# A minibinder against a polyketide cyclase / dehydrase and lipid transport protein from Bacteroidota

Target sequence: MTEFKTQTGRIAAPACRVFEVLSDWNQLEKIKEKIPESKLRGLEFDADSCRFVIDSYGVGEIALCISERNPCSAIKIKAEQSPIDFNAVISIEEENPEACLLTIGLEAALPFMLKHILSPSIQTGLDKILNLLTEYSY

Starting binder: DDEDILDELDDDDPDIEDRIQKLFKKMRREARKRRITRSQIEMLRMFVKILTFFLVVFDDDDGEDLIKLLKEFFDEFFRAAENQ

The two are predicted to dock like this:
């Protein structure tokens, strides 16, 4: 497994509020209009999971689910359907009652040949996702 | 021959989709010319899927990174296949 971890992002919201929002994937309804159909097609979701299709180059259907919820502190995500096995963890640490610290970790079963080719892009994209989550209105 | 797919790829074309299609045509010709096995072809298809998945999910680029990484991947894949 190849591991990636973002830098820490600070959110001016209570840890449990951030956990509430990120651990209920019906919240994707608020952002789904911001996701281009050319990138992700057929986005469907419920509180625990999401599915979509990437039409390019035989990728096909992707399905993700929340595999663990540690209240106010962590959300673990598993790939149920994807071209490669991966897991992610969103870690939330309380800084004070009105603020928390967020990190995202990703583990992916990258073939050795792809590791150095993909690692910079995965790291950059993961840091961009963290930044989006720190800018979100909780 | 073995030096690389990268030297033979032309970056003059400004249309990203055409460049990707030319890259895949070139890759298919190289696969036939080098007589890679059916097992190696399936591995190649799997790696392209993985690469595409991560770039679509994690990169907002206009396709330039995909072309660059595909060239790099194809070059390494064919060098590794010849060393087997």
């Amino acid at each position: 497994m190849t591991e990636f971890k973002t830098q820490t992002g600070r959110i001016a919201a209570p840890a449990c509020r951030v956990f509430e929002v990120l651990s209920d994937w019906n919240q994707l309804e608020k952002i789904k209009e911001k996701i281009p159909e050319s990138k992700l097609r057929g986005l469907e979701f419920d509180a625990d999971s999401c599915r979509f299709v990437i039409d390019s180059y035989g990728v096909g259907e992707i399905a993700l689910c929340i595999s663990e919820r540690n209240p106010c502190s962590a959300i673990k995500i598993k790939a149920e359907q994807s071209p490669i096995d991966f897991n992610a963890v969103i870690s939330i640490e309380e800084e004070n009652p009105e603020a928390c610290l967020l990190t995202i970790g990703l583990e992916a079963a990258l073939p050795f040949m792809l590791k150095h080719i993909l690692s910079p892009s995965i790291q950059t994209g993961l840091d961009k996702i963290l930044n989006l989550l720190t800018e979100y209105s909780y | 021959d073995d030096e690389d797919i990268l030297d033979e790829l032309d970056d003059d074309d400004p249309d990203i989709e055409d460049r990707i299609q030319k890259l895949f045509k070139k890759m298919r010709r190289e696969a036939r010319k080098r007589r890679i096995t059916r097992s190696q072809i399936e591995m190649l298809r799997m790696f392209v899927k993985i690469l595409t998945f991560f770039l679509v999910v994690f990169d907002d680029d206009d396709g330039e990174d995909l072309i660059k990484l595909l060239k790099e991947f194809f070059d390494e894949f064919f060098r590794a296949a010849e060393n087997q």

The structures described here, and the effect of every change, came from computational prediction rather than measurement.

## Helix 4 and the face of helix 3

Under K25->R in helix 2 and A80->W in helix 4, predicted binding to the target was better. Neither lysine nor arginine at 25 made a lasting target contact. A80 had only grazed target M113, whereas W80 lay against both F112 and M113. A broad indole covering exposed hydrophobic side chains is the likelier source of the gain, although the changes were not separated and other contacts also appeared, including a hydrogen bond from binder E17 to target Y57. This mutant became the parent sequence.

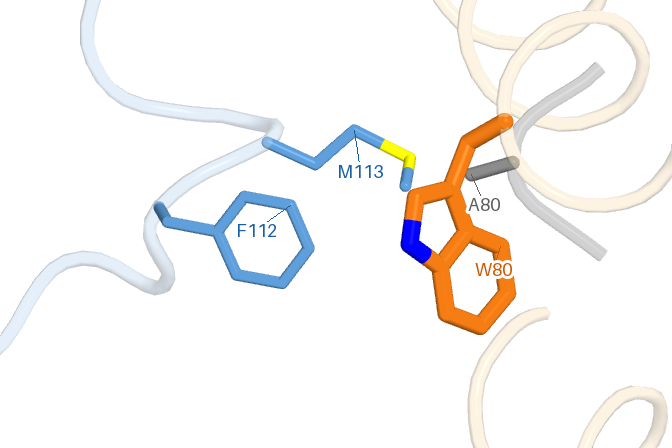
A80->W beside target F112 and M113, with the old side chain in gray, the new one in orange and target residues in blue. Only one of the repeated predictions is pictured each time, with dashes for its possible hydrogen bonds; the text counts only contacts that most of the models share.

Following I20->V in helix 2, F54->L in helix 3 and E76->I in helix 4, the modelled complex showed impaired binding. V20 still met target Y57, and I76 added target I117 to its contact with M113. Binder F54 had reached target I84, L110, L118 and I122, but the smaller leucine fell short of L110. Poorer filling of that hydrophobic pocket may have been responsible, though the other changes could have contributed. The parent sequence was kept.

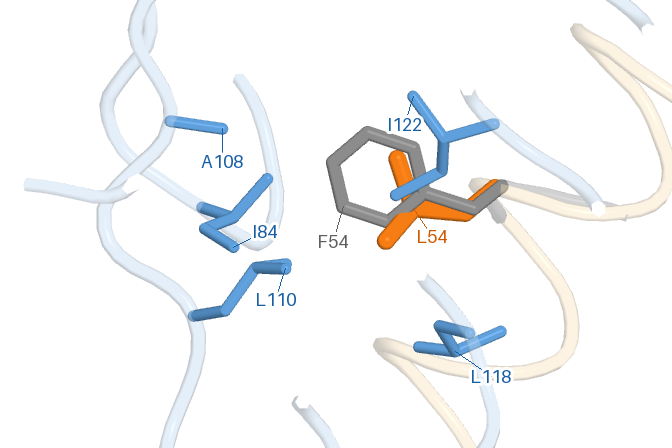
F54->L among target I84, A108, L110, L118 and I122.

Against the target, F54->S, V57->W and F58->T, all in helix 3, made for a much worse predicted binder and were discarded. S54 merely brushed target L118 and I122. T58 made a backbone hydrogen bond to target K39 but gave up the phenylalanine's packing on I122, G125, L126 and I129. W57 did reach target I129, yet that apparently could not offset putting small polar side chains where aromatic rings had covered a greasy surface.

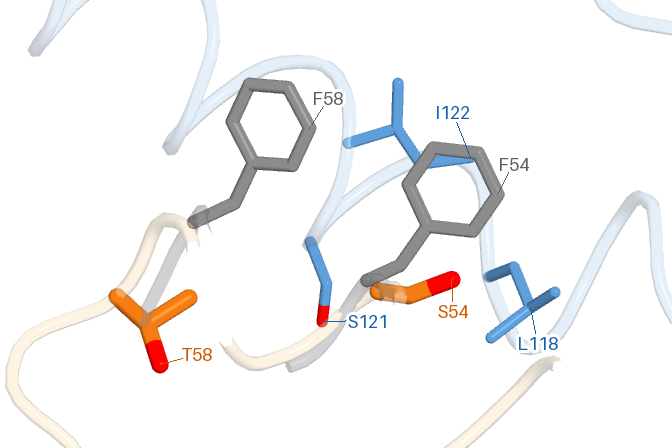
F58->T and F54->S near target L118, S121 and I122, with the old binder laid onto the new pose.

With F24->R in helix 2 and F53->W in helix 3, predicted binding was far worse, and the mutant could not be placed reliably on the target. In the parent sequence, which was retained, F24 rested on target Y57 and F53 sat among target I54, V59, I62, P83 and F86. Tryptophan may have been too bulky for that pocket, or arginine a poor substitute for a ring against the tyrosine.

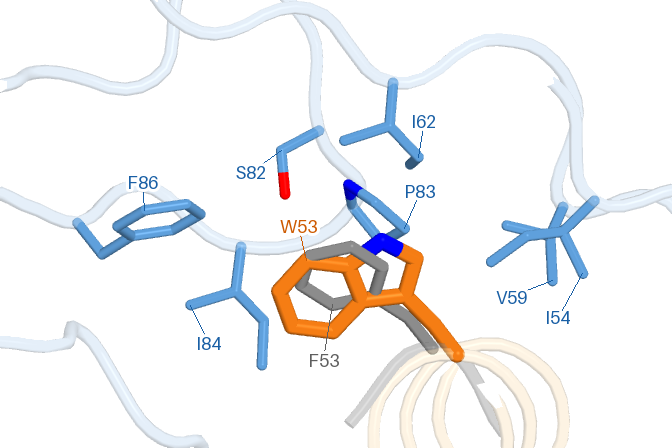
F53->W among target I54, V59, I62, S82, P83, I84 and F86.

After F47->K and I50->R in helix 3, the complex showed severely impaired predicted binding, with no dependable docking arrangement. Binder F47 had covered target P111, M113 and L114, and I50 had covered I84, P111 and L114. Charged groups are costly to strip of water, and these nonpolar residues presumably offered nothing in return. Neither change was carried forward.

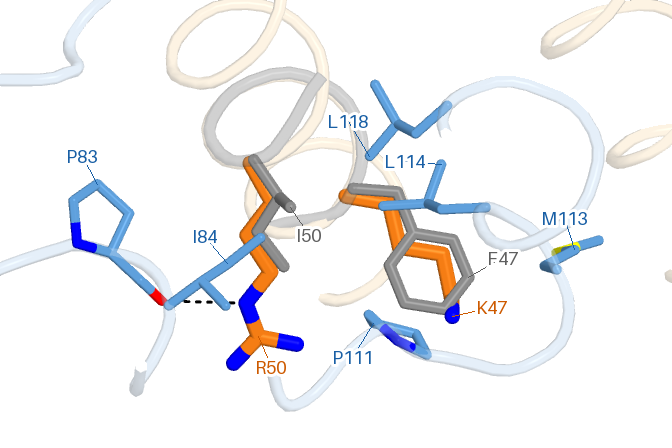
I50->R and F47->K near target P83, I84, P111, M113, L114 and L118.

## The flanks at target Y57 and I117

Against the target, I20->M in helix 2 and L69->F in helix 4 made for an essentially unchanged binder in the prediction. M20 stayed on target Y57 and F69 on target I117, while binder L51 gained a contact with target L118 and E17 lost its hydrogen bond. These flanking sites seemed to accept other hydrophobic shapes without rewarding them, so the parent sequence stood.

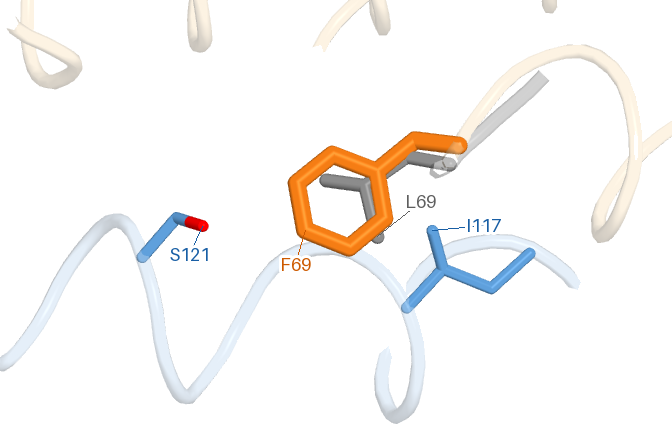
L69->F beside target I117 and S121.

Under E17->K in helix 2, predicted binding was about the same. The glutamate had hydrogen-bonded to target Y57, and the lysine found no stable partner. Since even a charge reversal was tolerated, that bond was probably worth little, as is common where water competes for the same groups. E17 was retained.

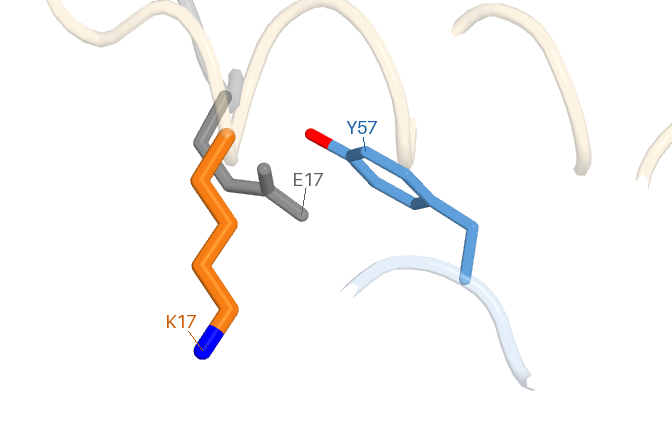
E17->K near target Y57.

Following E17->H at the same helix 2 position, the modelled complex showed unchanged binding. Histidine only skimmed target Y57 and did not replace the hydrogen bond, which again suggested that the bond was dispensable. This change was not adopted either.

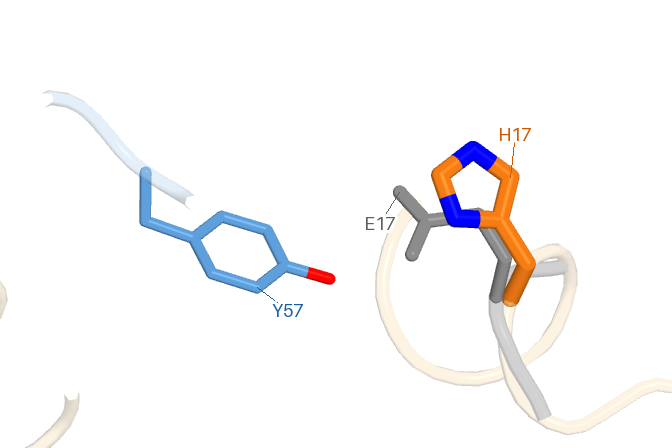
E17->H near target Y57.

F73->V in helix 4 made for a binder predicted to be about as good as the parent sequence. The ring had spanned target M113, L114 and I117, while valine reached only I117. The binder also shifted on the target: its F24 left Y57 and its F47 left M113, but its M46 met target S82 and P83, and its Q21 hydrogen-bonded to the backbone of target Y57. The new contacts may have compensated for the old. F73 was kept.

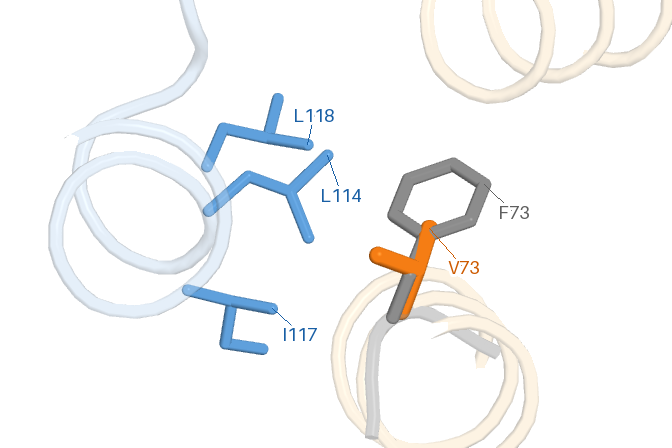
F73->V near target L114, I117 and L118, with the old binder laid onto the new pose.

Under L66->V and F77->Y, both in helix 4, predicted binding was worse. Y77 lay on target M113 much as the phenylalanine had, but V66 no longer reached target Y57, and the hydrogen bond from binder E17 disappeared. The shorter, β-branched valine may have cost both packing and helix stability, although a penalty from the tyrosine hydroxyl could not be excluded. The parent sequence remained in place.

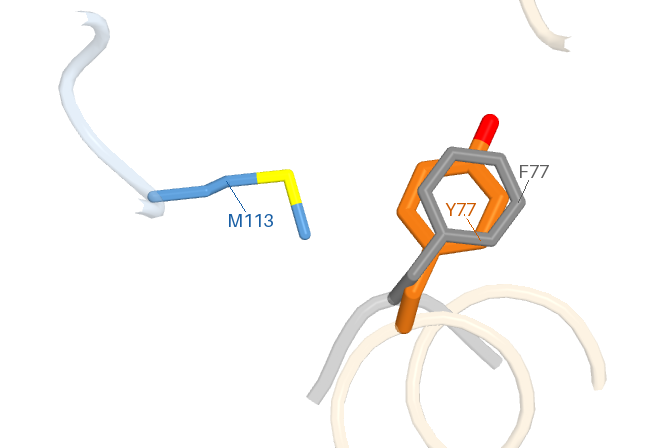
F77->Y beside target M113.

## Helix 3 and its neighbors

Following F53->Q in helix 3, the complex showed drastically impaired predicted binding and no longer settled into a trustworthy pose. This change stood alone, so the loss belonged to position 53. A flexible polar amide presumably could not replace a flat hydrophobic ring among target I54, V59, I62, P83 and F86. The phenylalanine was kept.

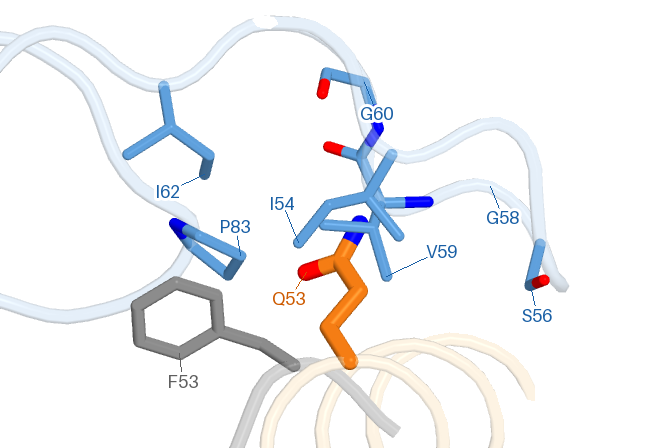
F53->Q near target I54, S56, G58, V59, G60, I62 and P83, with the mutant laid onto the parent's pose.

Against the target, E17->Q in helix 2, L51->V in helix 3 and E72->Y in helix 4 made for a worse predicted binder and were dropped. Q17 traded the hydrogen bond for glancing contact with target S56 and Y57. V51 sat more firmly on target L114 and L118, and Y72 on target I117, than their predecessors had. Elsewhere, binder T52, F53 and L66 lost touch with target S56, I54 and Y57 respectively. Local gains may thus have loosened the opposite side of the interface, but no single change could be blamed.

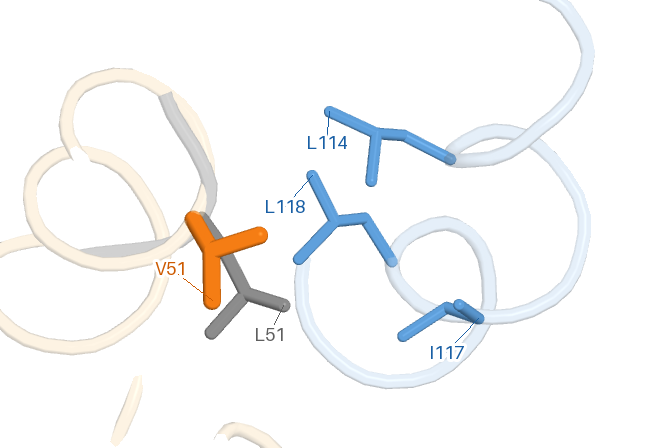
L51->V near target L114, I117 and L118.

Under I50->W, F53->A and V56->D in helix 3, predicted binding was far worse, and no convincing complex emerged. Alanine would have vacated the F53 pocket, tryptophan could have crowded the site of I50 between target I84, P111 and L114, and aspartate brought a charge to where valine had met target I54. Given the glutamine result, losing F53 might have been enough. The parent sequence stood.

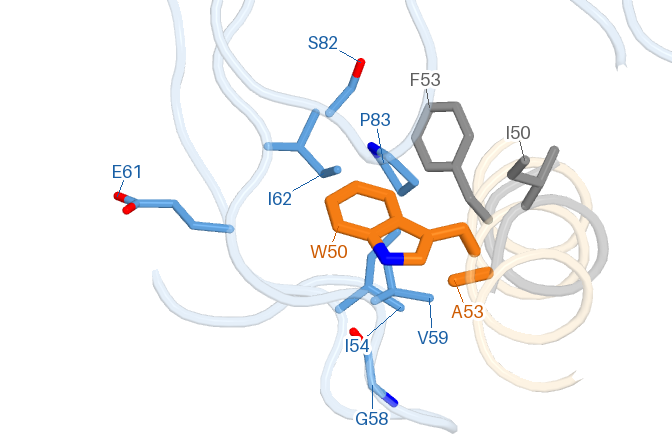
I50->W and F53->A near target I54, G58, V59, E61, I62, S82 and P83, with the mutant laid onto the parent's pose.

Following V56->T in helix 3, the modelled complex showed improved binding. Threonine preserved the valine's packing on target I54 and gained a backbone hydrogen bond to target K39, although binder F53 lost its own contact with I54. Similar in shape to valine but more polar, threonine plausibly suited this boundary between a hydrophobic patch and a lysine. The new bond involved the backbone, so any benefit from the hydroxyl may have been indirect. This mutant became the parent sequence.

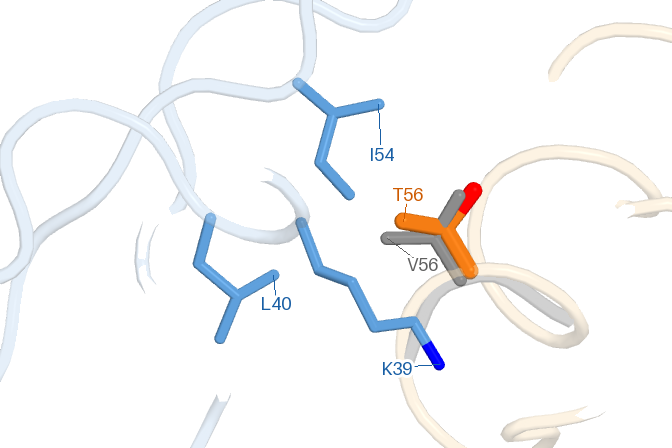
V56->T beside target K39, L40 and I54.

F47->M and F58->L in helix 3, with E72->Q in helix 4, made for a better predicted binder. M47 kept the contacts with target P111, M113 and L114, and Q72 stayed on I117 while shedding a charge. L58 lay on target I122 and G125, where F58 had covered G125, L126 and I129, and binder F53 gained target I84. Slimmer, still hydrophobic side chains may have let helix 3 seat more snugly, though their contributions were not isolated. All three changes entered the parent sequence.

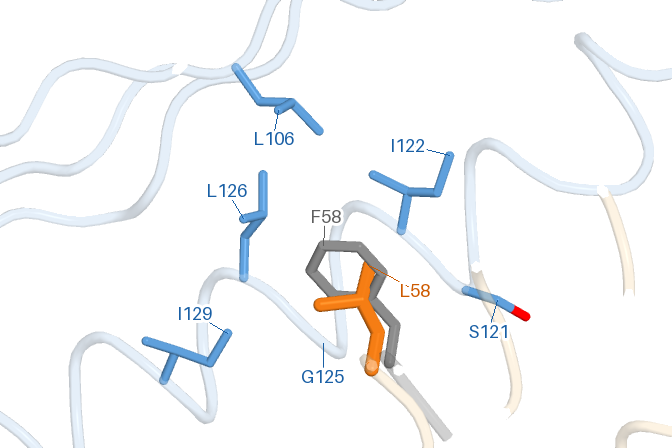
F58->L among target L106, S121, I122, G125, L126 and I129.

## The loop after helix 3 and the adjoining helices

Under V48->M in helix 3, with D61->G and G63->Q in the following loop, predicted binding was far worse. V48 had only brushed target Y57, and none of the new residues held a target contact. Binder D60 lost its salt bridge to target K128, and E17 its hydrogen bond, but the contacts hardly explained so large a drop. Moving a glycine may have disturbed the turn, since glycine allows backbone angles that other residues resist. The mutant was set aside.

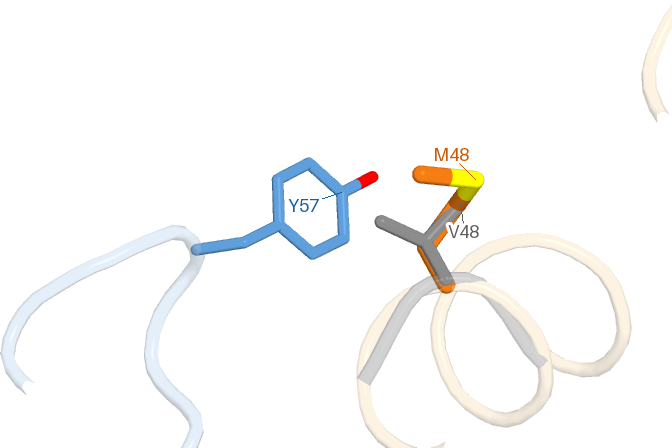
V48->M near target Y57.

Following L70->E in helix 4, the complex showed greatly impaired predicted binding. L70 had no persistent target contact, and E70 only grazed target Y57. Yet the binder shifted, its E17 losing the bond to Y57 and its Q72 leaving target I117. The leucine probably belonged to the binder's own core, where a charge would upset the packing of the helices. It was retained.

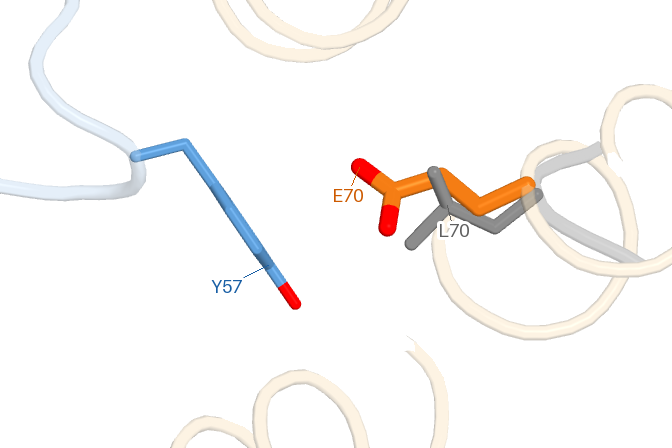
L70->E near target Y57.

Against the target, M27->L in helix 2 together with L70->E in helix 4 made for a much worse predicted binder, whose placement was uncertain. Neither original residue had held a contact with the target. E70 had already been damaging alone, so this showed only that L27 did not rescue it. The parent sequence was kept.

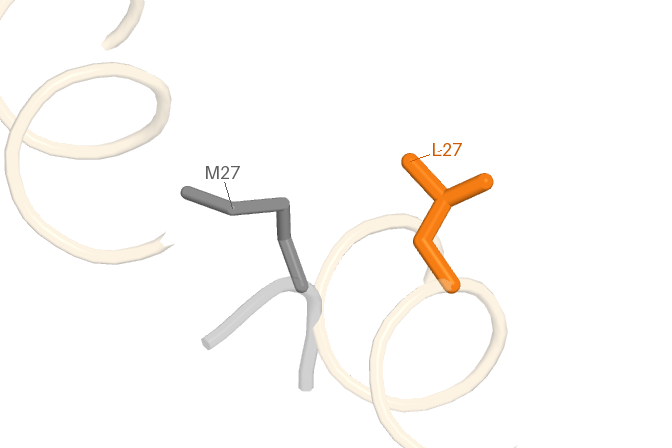
M27->L, with the mutant laid onto the parent's pose and no target residue near enough to draw.

Under D59->G in the loop after helix 3, predicted binding was effectively unaffected. The backbone hydrogen bonds from binder positions 56 and 59 to target K39 were lost, as was the salt bridge from D60 to target K128, but binder D61 formed a salt bridge with K39. The acidic loop seemed able to exchange one polar arrangement for another. The change was not adopted.

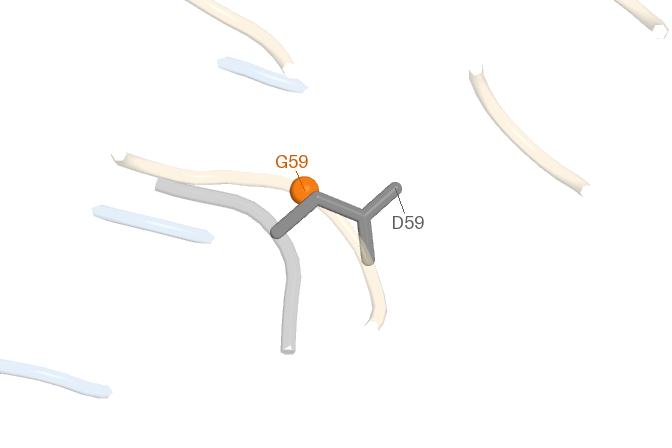
D59->G, with no target residue near enough to draw.

## What this target wants from a binder

The best design carried K25->R, F47->M, V56->T, F58->L, E72->Q and A80->W. It was predicted to bind far better than the starting binder, through a confidently modelled interface.

Final binder: DDEDILDELDDDDPDIEDRIQKLFRKMRREARKRRITRSQIEMLRMMVKILTFFLTVLDDDDGEDLIKLLKQFFDEFFRWAENQ

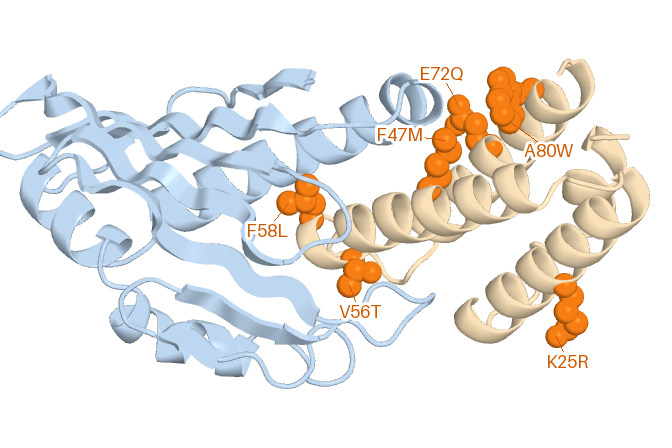
The whole final complex, with the target in pale blue, the binder in pale orange and side chains that differ from the start as orange spheres.

The predictions favored a hydrophobic face on helix 3. Its clearest requirement was phenylalanine at binder position 53, against target V59, I62, P83, I84 and F86: every mutant that replaced it fared far worse. F54, against target I84, L110, L118 and I122, also appeared to need its ring, though it was only changed alongside other residues. Medium-sized nonpolar side chains suited binder positions 47 and 50 near target P111 and L114, and position 58 near target I122 and G125. Threonine was preferred to valine at 56, beside target K39.

On the flanks, the favored design covered target Y57 with binder I20 and F24, and target M113 and I117 with helix 4, including L69, F73, F77 and the large W80. There was latitude here, since valine at 73 was tolerated, as was the pairing of M20 and F69. The hydrogen bonds from binder E17 and D59 seemed optional.

The predictions argued against charged or small polar residues in place of the hydrophobic anchors of helix 3, and against a charge at binder position 70, which probably supports the fold. More tentatively, they favored leaving L66, V48 and the loop residues D61 and G63 as they were.